# Mutating a nanobody against a DUF6894 family protein

The target was a DUF6894 family protein from Sphingomonas, possibly a single domain of it.

Target sequence: MPRYRLHLRNEHIDSPDQEGVDLPDLHAARAMAVAGIRDVLAHEVQKGAIDLRGHVDITDDSGGVLETIQFRNAALVIGDSRPQSD

Starting nanobody, numbered sequentially along the chain: QVQLQESGGGSVQAGGSLTLSCAASGYTGNLSLFGWFRQAPGKENEGVAAISRYFPITTYADSVKGRFTISRDNAKDTVYLRMNSLKPEDTAIYYCASNRRGSSSREAMDYWGQGTQVTVSS

Predicted starting complex, target first:
Amino acid sequence: MPRYRLHLRNEHIDSPDQEGVDLPDLHAARAMAVAGIRDVLAHEVQKGAIDLRGHVDITDDSGGVLETIQFRNAALVIGDSRPQSD
Amino acid sequence: QVQLQESGGGSVQAGGSLTLSCAASGYTGNLSLFGWFRQAPGKENEGVAAISRYFPITTYADSVKGRFTISRDNAKDTVYLRMNSLKPEDTAIYYCASNRRGSSSREAMDYWGQGTQVTVSS
């Protein structure tokens, strides 16, 4: 199984990953990265904020970046209450 | 500037269960992994379980797989070790540890708790 590393960064967090994890493919690594971002967002919502700045870098074991997942792309924002013109 | 506080240790009979807690305080924002280690009398300190702070990644020592479960509650900056089917050989001082590198190795740990005693009698 390929080994991936997941590095999470935003304005307040710098969470490198020296351990890594064996996953079947990049699709699995992407799903794990999204889960981590959603956990951060859920925690921040409990404090009254939705801060969509930040990302996770998915790397191979040698540090090559395979994909970067932005916080803003890890969850669909539904129900934006901004006024609309009719 | 990071403090780790373990709790939940105690005495149980073989086959029993305990849950340990580790509460982190201070400047915890750059912690990326938590681990549980243990030291039995006359033995070296060994890794028991580890969990990524932000990802659903866990690891376990072979001797505890299927019996122990590590989990976390990031709202409380707290990590748990649920220990089921306890055996006398699980008797040890259990330590919570954490680091900024996301490594499960003992040598990578930046911060250590004071330890909590777990005693499993026959």

All structures and outcomes described here are predictions from a structural model, plausible but never measured.

## The CDR loops and the target's exposed loop

Carrying N30R, the binder was predicted to form a far weaker interaction with the target than the running best, then the starting design. In CDR1, Asn30 had only grazed the target's His12, Ile13 and Asp14. Arg30 instead formed salt bridges with target Glu44 and Asp51 and lay against Phe71, while the binder's framework Arg72 lost its salt bridge to target Asp39. The new charge pairs may have come at the cost of the original fit.

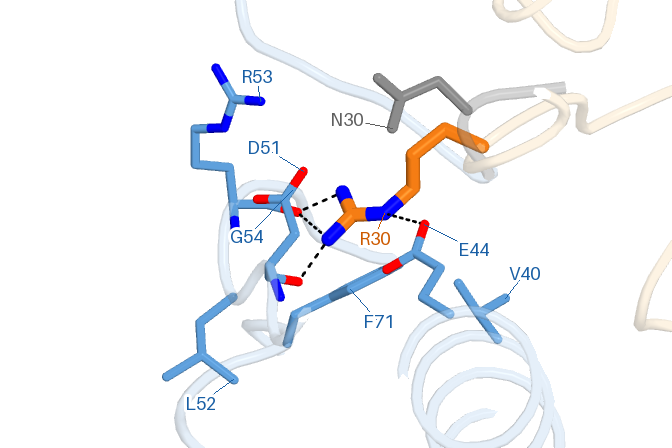
N30R near target Glu44, Asp51 and Phe71, with the old binder laid onto the new pose, the old side chain gray, the new one orange and target residues blue. These views use one predicted model apiece and draw its polar contacts as dashes; only those that persist from model to model count as bonds in the text.

For the S32I+Y54T+S104D mutant, binding was expected to be far weaker than the running best's. Ser32 in CDR1 had touched the target's Ser15 and hydrogen-bonded to the Pro16 backbone. Tyr54 in CDR2 had rested on target Leu8, Ile13, Ser15 and Val40, and Ser104 in CDR3 had hydrogen-bonded to target Glu19. The mutant could not be placed reliably. An aspartate beside Glu19 might be repelled, but with all three loops altered, no single mutation could be blamed.

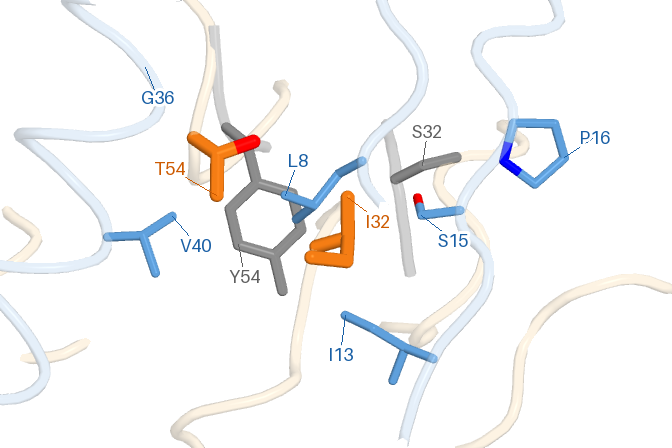
Y54T and S32I with target Leu8, Ile13, Ser15, Pro16 and Val40.

Set against the running best, the G29L+G102R+S105R mutant was predicted to bind better. In CDR1, Leu29 packed against the target's His12 and Ile13, which glycine had merely brushed. In CDR3, Arg102 kept the glycine's backbone hydrogen bonds to target Gln18 and Glu19, added bonds to the backbones of Pro16 and Gly20, and formed a salt bridge with Asp17. Position 105 made no lasting contact before or after, and the binder's Ser32 stopped packing on target Ser15. Arginine plausibly suited this acidic loop, although its contribution was not isolated. All three mutations were carried forward.

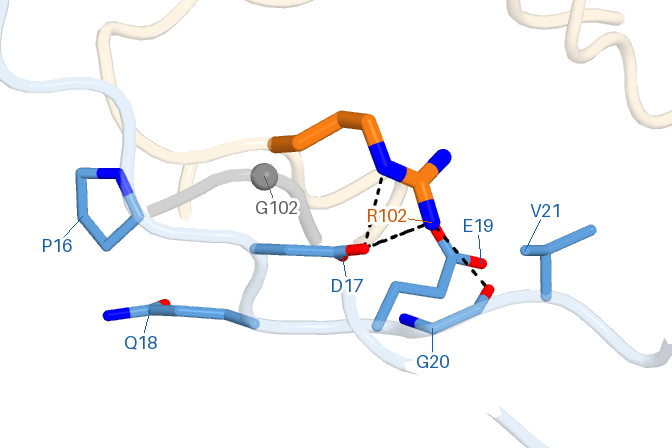
G102R beside the target loop from Pro16 to Val21.

With N30R introduced into this new background, the modelled interaction was far weaker than that of the running best. Asn30 again had little contact to lose, yet the arginine left the complex without a dependable pose. A lightly engaged position, it seemed, was not necessarily free to accept a long, charged side chain.

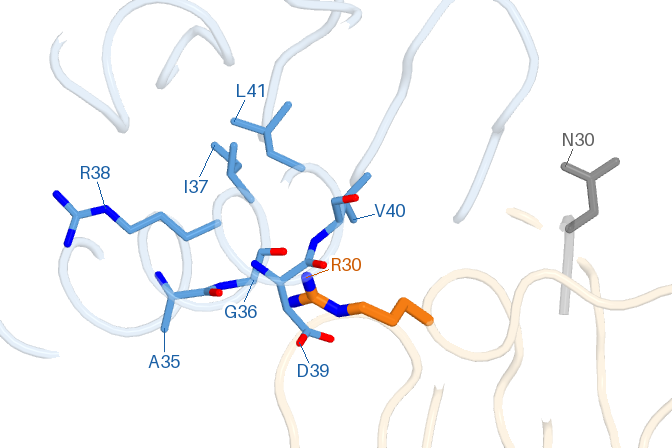
N30R laid onto the earlier design's pose, with target residues Ala35 to Leu41.

For the R102W mutant, the expected binding was much weaker than the running best's. Tryptophan could not reproduce the salt bridge to target Asp17, and no convincing complex emerged. Since glycine had also been accommodated here, lost charge was probably only part of the reason. A rigid, bulky ring may have obstructed the backbone pairing between CDR3 and the target loop.

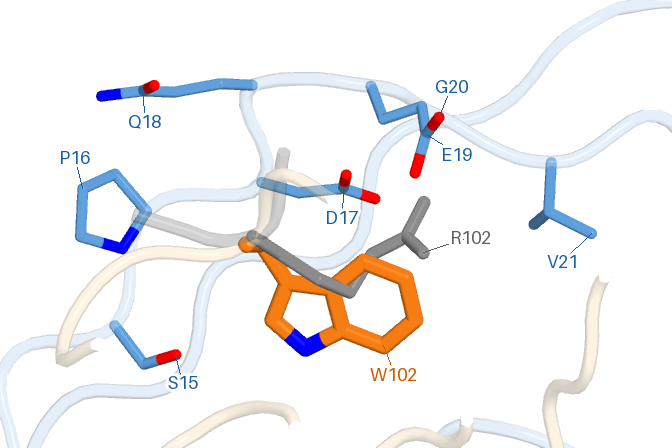
R102W with the target loop from Ser15 to Val21.

## The aromatic pair in CDR2

The Y54E mutant was compared with the running best, and its predicted binding was far inferior. Tyr54 had covered a largely nonpolar surface formed by the target's Leu8, Ile13, Ser15 and Val40. With glutamate, the binder's position became uncertain. Burying a carboxylate against hydrocarbon side chains is costly, which probably compounded the loss of the ring.

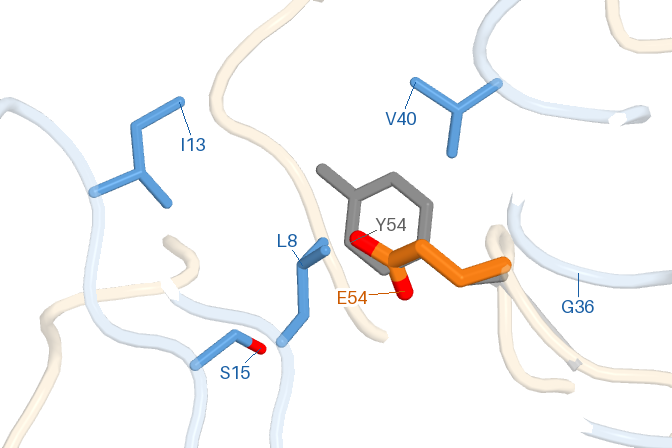
Y54E with target Leu8, Ile13, Ser15 and Val40.

Carrying Y54T alone, the binder formed a weaker predicted interaction than the running best. Thr54 gave up the tyrosine's contacts and touched only Gly36 in the target's helix, while the binder's Arg101 gained packing on target Pro16. The small, neutral residue preserved a bound pose but appeared too short to span the surface.

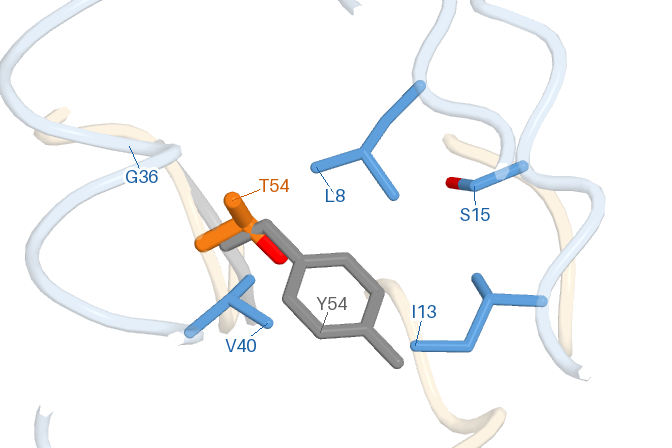
Y54T with target Leu8, Ile13, Gly36 and Val40.

For the F55L mutant, we would expect far weaker binding than the running best's. Phe55 had sat between the target's strand residues Leu6, Leu8 and Val56 and its helix residues Met32, Ala33 and Gly36. Leucine was also hydrophobic, yet gave no trustworthy pose. The site likely needed the size and flat shape of the phenyl ring, which could approach the helix closely where Gly36 offered no side chain.

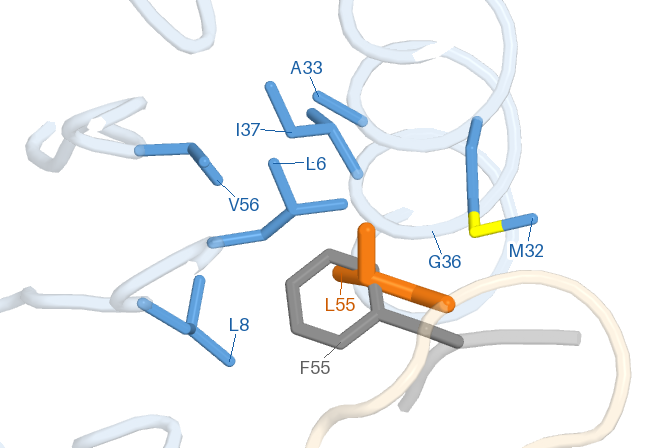
F55L among target Leu6, Leu8, Met32, Ala33, Gly36 and Val56.

When the Y54L mutant was set against the running best, its modelled binding was inferior. Leu54 retained the target's Leu8 and Ile13 but missed Ser15 and Val40, and the binder's Arg101 again picked up target Pro16. Together, the substitutions at position 54 suggested that a neutral side chain was tolerated, but that the tyrosine's broad ring served better.

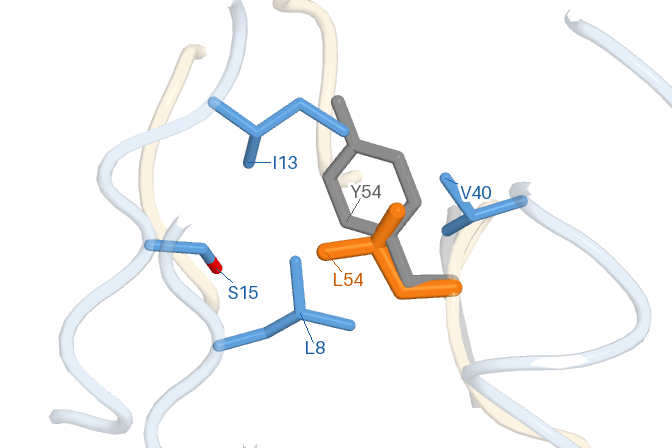
Y54L with target Leu8, Ile13, Ser15 and Val40.

## Around the hydrophobic patch

Carrying A108D, the binder was predicted to interact more strongly than the running best. Neither alanine nor aspartate at this CDR3 position held a contact with the target. Elsewhere, the binder's Arg53 and Tyr54 gained hydrogen bonds to target His43, and Tyr54 traded packing on Leu8 and Ser15 for Asp39. The binder's Arg102 lost its backbone bond to target Glu19. The contacts did not explain how the mutation acted, though an indirect effect on loop shape was possible. A108D was carried forward.

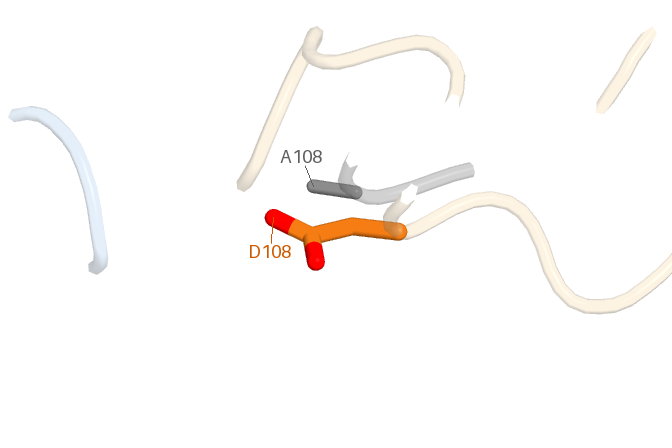
A108D, with no target residue close enough to be drawn.

For the S32L mutant, predicted binding fell far below the running best's. Ser32 had by now formed a hydrogen bond with target Ser15, which leucine replaced with packing on Ile13 and Ser15. The binder's Arg102 found new hydrogen bonds to target Leu6 and Ser15, but in CDR2, Phe55 lost target Ala33 and Val56, and Ile57 lost Val21. The larger side chain may have wedged CDR2 away from its hydrophobic site.

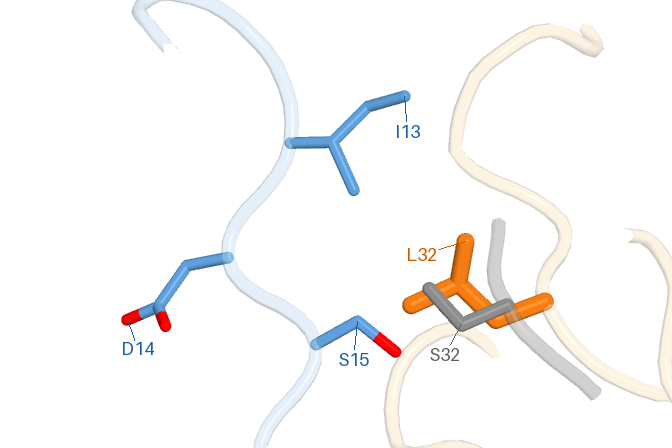
S32L beside target Ile13, Asp14 and Ser15.

Measured against the running best only in the model, the F55W+I57Y+R102H mutant was predicted to be far inferior in binding. Trp55 kept the phenylalanine's partners and added a hydrogen bond to the target's Leu6 backbone. Tyr57 left target Met32 for the loop around Asp17, and His102 made a hydrogen bond to Asp17 in place of the salt bridge. Meanwhile, the binder's Tyr54 regained target Leu8 but lost Asp39 and His43. The new contacts apparently failed to offset these losses, and the individual mutations could not be judged separately.

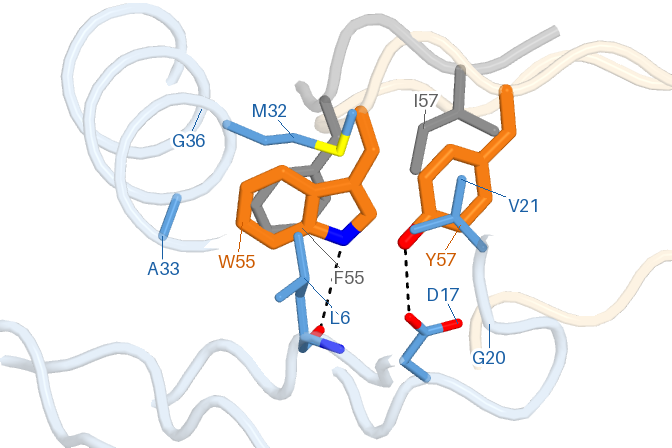
F55W and I57Y with target Leu6, Asp17, Val21, Met32 and Gly36.

With R53A+R101Y+R102S, the binder's computed interaction was far weaker than that of the running best. Arg53 in CDR2 had hydrogen-bonded to target His43, Arg101 had packed on target Pro16 and Gln18, and Arg102 had paired with Asp17. The mutant had no well-defined pose. Removing so much positive charge opposite an acidic target might have mattered, but the cause was not isolated.

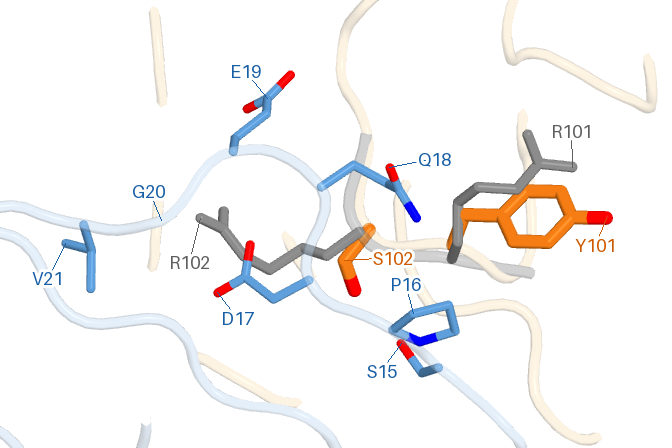
R102S and R101Y laid onto the earlier design's pose, with target residues Ser15 to Val21.

For the F55E+P56F+S104P mutant, binding was expected to be far poorer than the running best's, and the model found no secure placement. The mutations put a charge where Phe55 had filled the hydrophobic site, replaced the rigid Pro56 that lay on target Met32, and removed the hydrogen-bond donors with which Ser104 could engage target Glu19. Any of these might have been damaging.

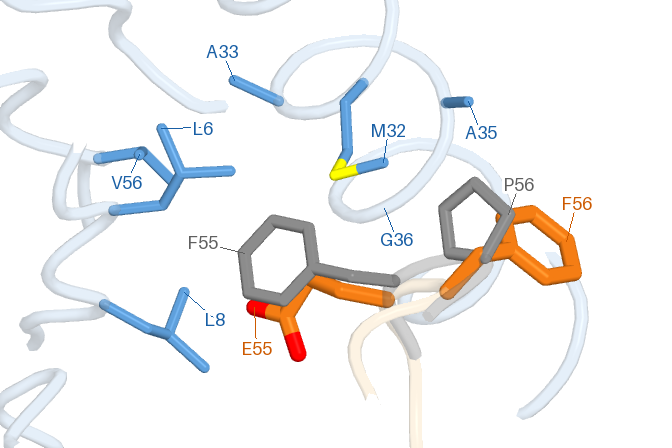
F55E and P56F with target Leu6, Leu8, Met32, Gly36 and Val56.

## The rim beside the target's helix

The R53A mutant was set against the running best, and its predicted binding was superior. Alanine gave up the hydrogen bond to target His43 and made no steady contact of its own. However, the binder's Leu29 gained packing on target Glu44 and Lys47, and Asn30 settled on target Ile13 as Tyr54 left it. Removing the long side chain may have let CDR1 sit closer. The result also suggested that the earlier loss with R53A+R101Y+R102S depended on its CDR3 mutations. R53A was carried forward.

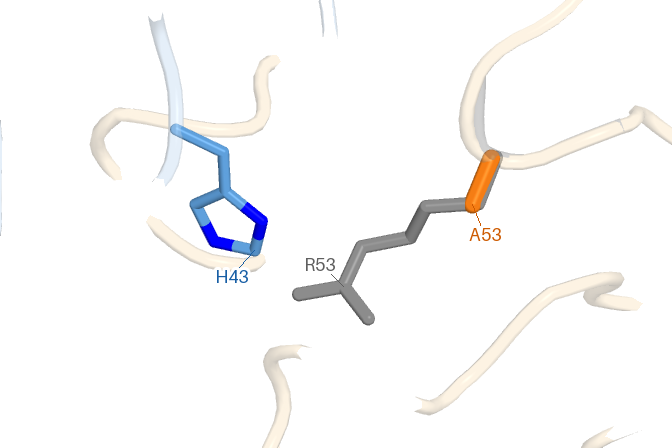
R53A beside target His43.

Carrying N30W, the binder formed a weaker modelled interaction than the running best. Asn30 had packed only on target Ile13, whereas tryptophan also reached Leu8, Arg9, Asn10, Ser15, Val40 and Phe71. The binder's Thr28, Arg100 and Arg101 gained hydrogen bonds too. Yet Leu29 lost target Lys47, Phe55 lost target Val56, and Arg102 lost its backbone bond to target Pro16. As with arginine here, a large side chain seemed to disturb established contacts.

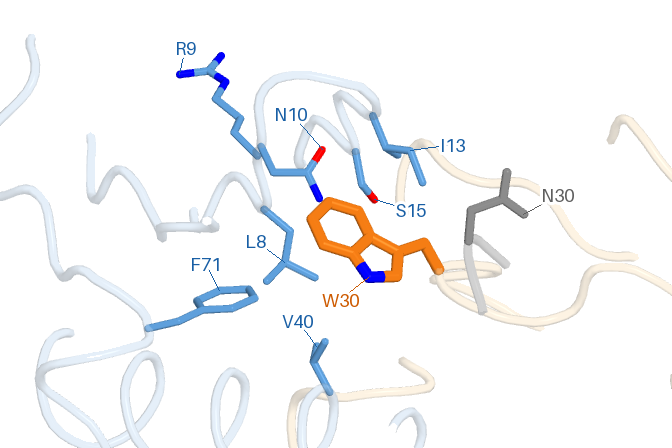
N30W with target Leu8, Arg9, Asn10, Ile13, Ser15, Val40 and Phe71.

## The interface as a whole

The best design overall carried G29L+R53A+G102R+S105R+A108D. It had a confidently modelled interface and was predicted to bind far better than the starting nanobody.

Final sequence: QVQLQESGGGSVQAGGSLTLSCAASGYTLNLSLFGWFRQAPGKENEGVAAISAYFPITTYADSVKGRFTISRDNAKDTVYLRMNSLKPEDTAIYYCASNRRRSSRREDMDYWGQGTQVTVSS

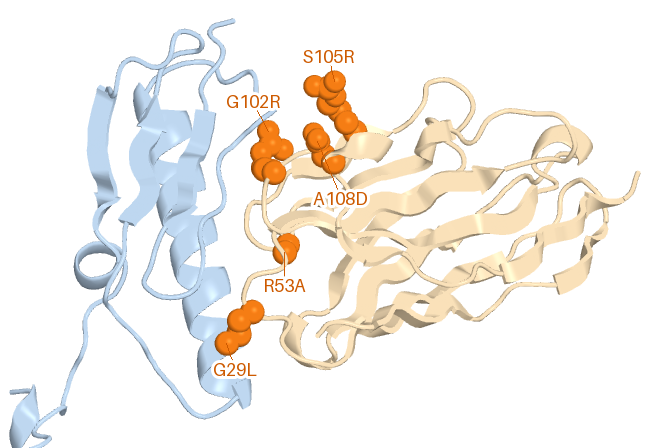
The final complex, with the target pale blue, the binder pale orange and side chains that differ from the start shown as orange spheres.

The predictions favored an aromatic centre in CDR2. Phe55 filled the site between the target's strands and helix, flanked by Pro56 and Ile57 on target Met32, while Tyr54 lay along the helix and hydrogen-bonded to His43. Leucine was a poorer substitute for either ring, as were threonine and glutamate at position 54.

Against the target's acidic loop, the favored CDR3 offered backbone hydrogen bonds, Arg101 for packing, Arg102 for a salt bridge to Asp17, and Ser104 for bonding to Glu19. Along the helix, the binder's Leu29 packed on His43, Glu44 and Lys47, and its framework Arg72 and Asp77 paired with target Asp39 and Lys47, respectively. Ala53 and Asp108 were preferred despite making no direct contact.

The predictions favored keeping the small, polar Asn30 and Ser32, and avoiding arginine or tryptophan at 30, leucine at 32 and tryptophan at 102. Extra bulk around the rim tended to cost more in overall fit than it gained in local contacts.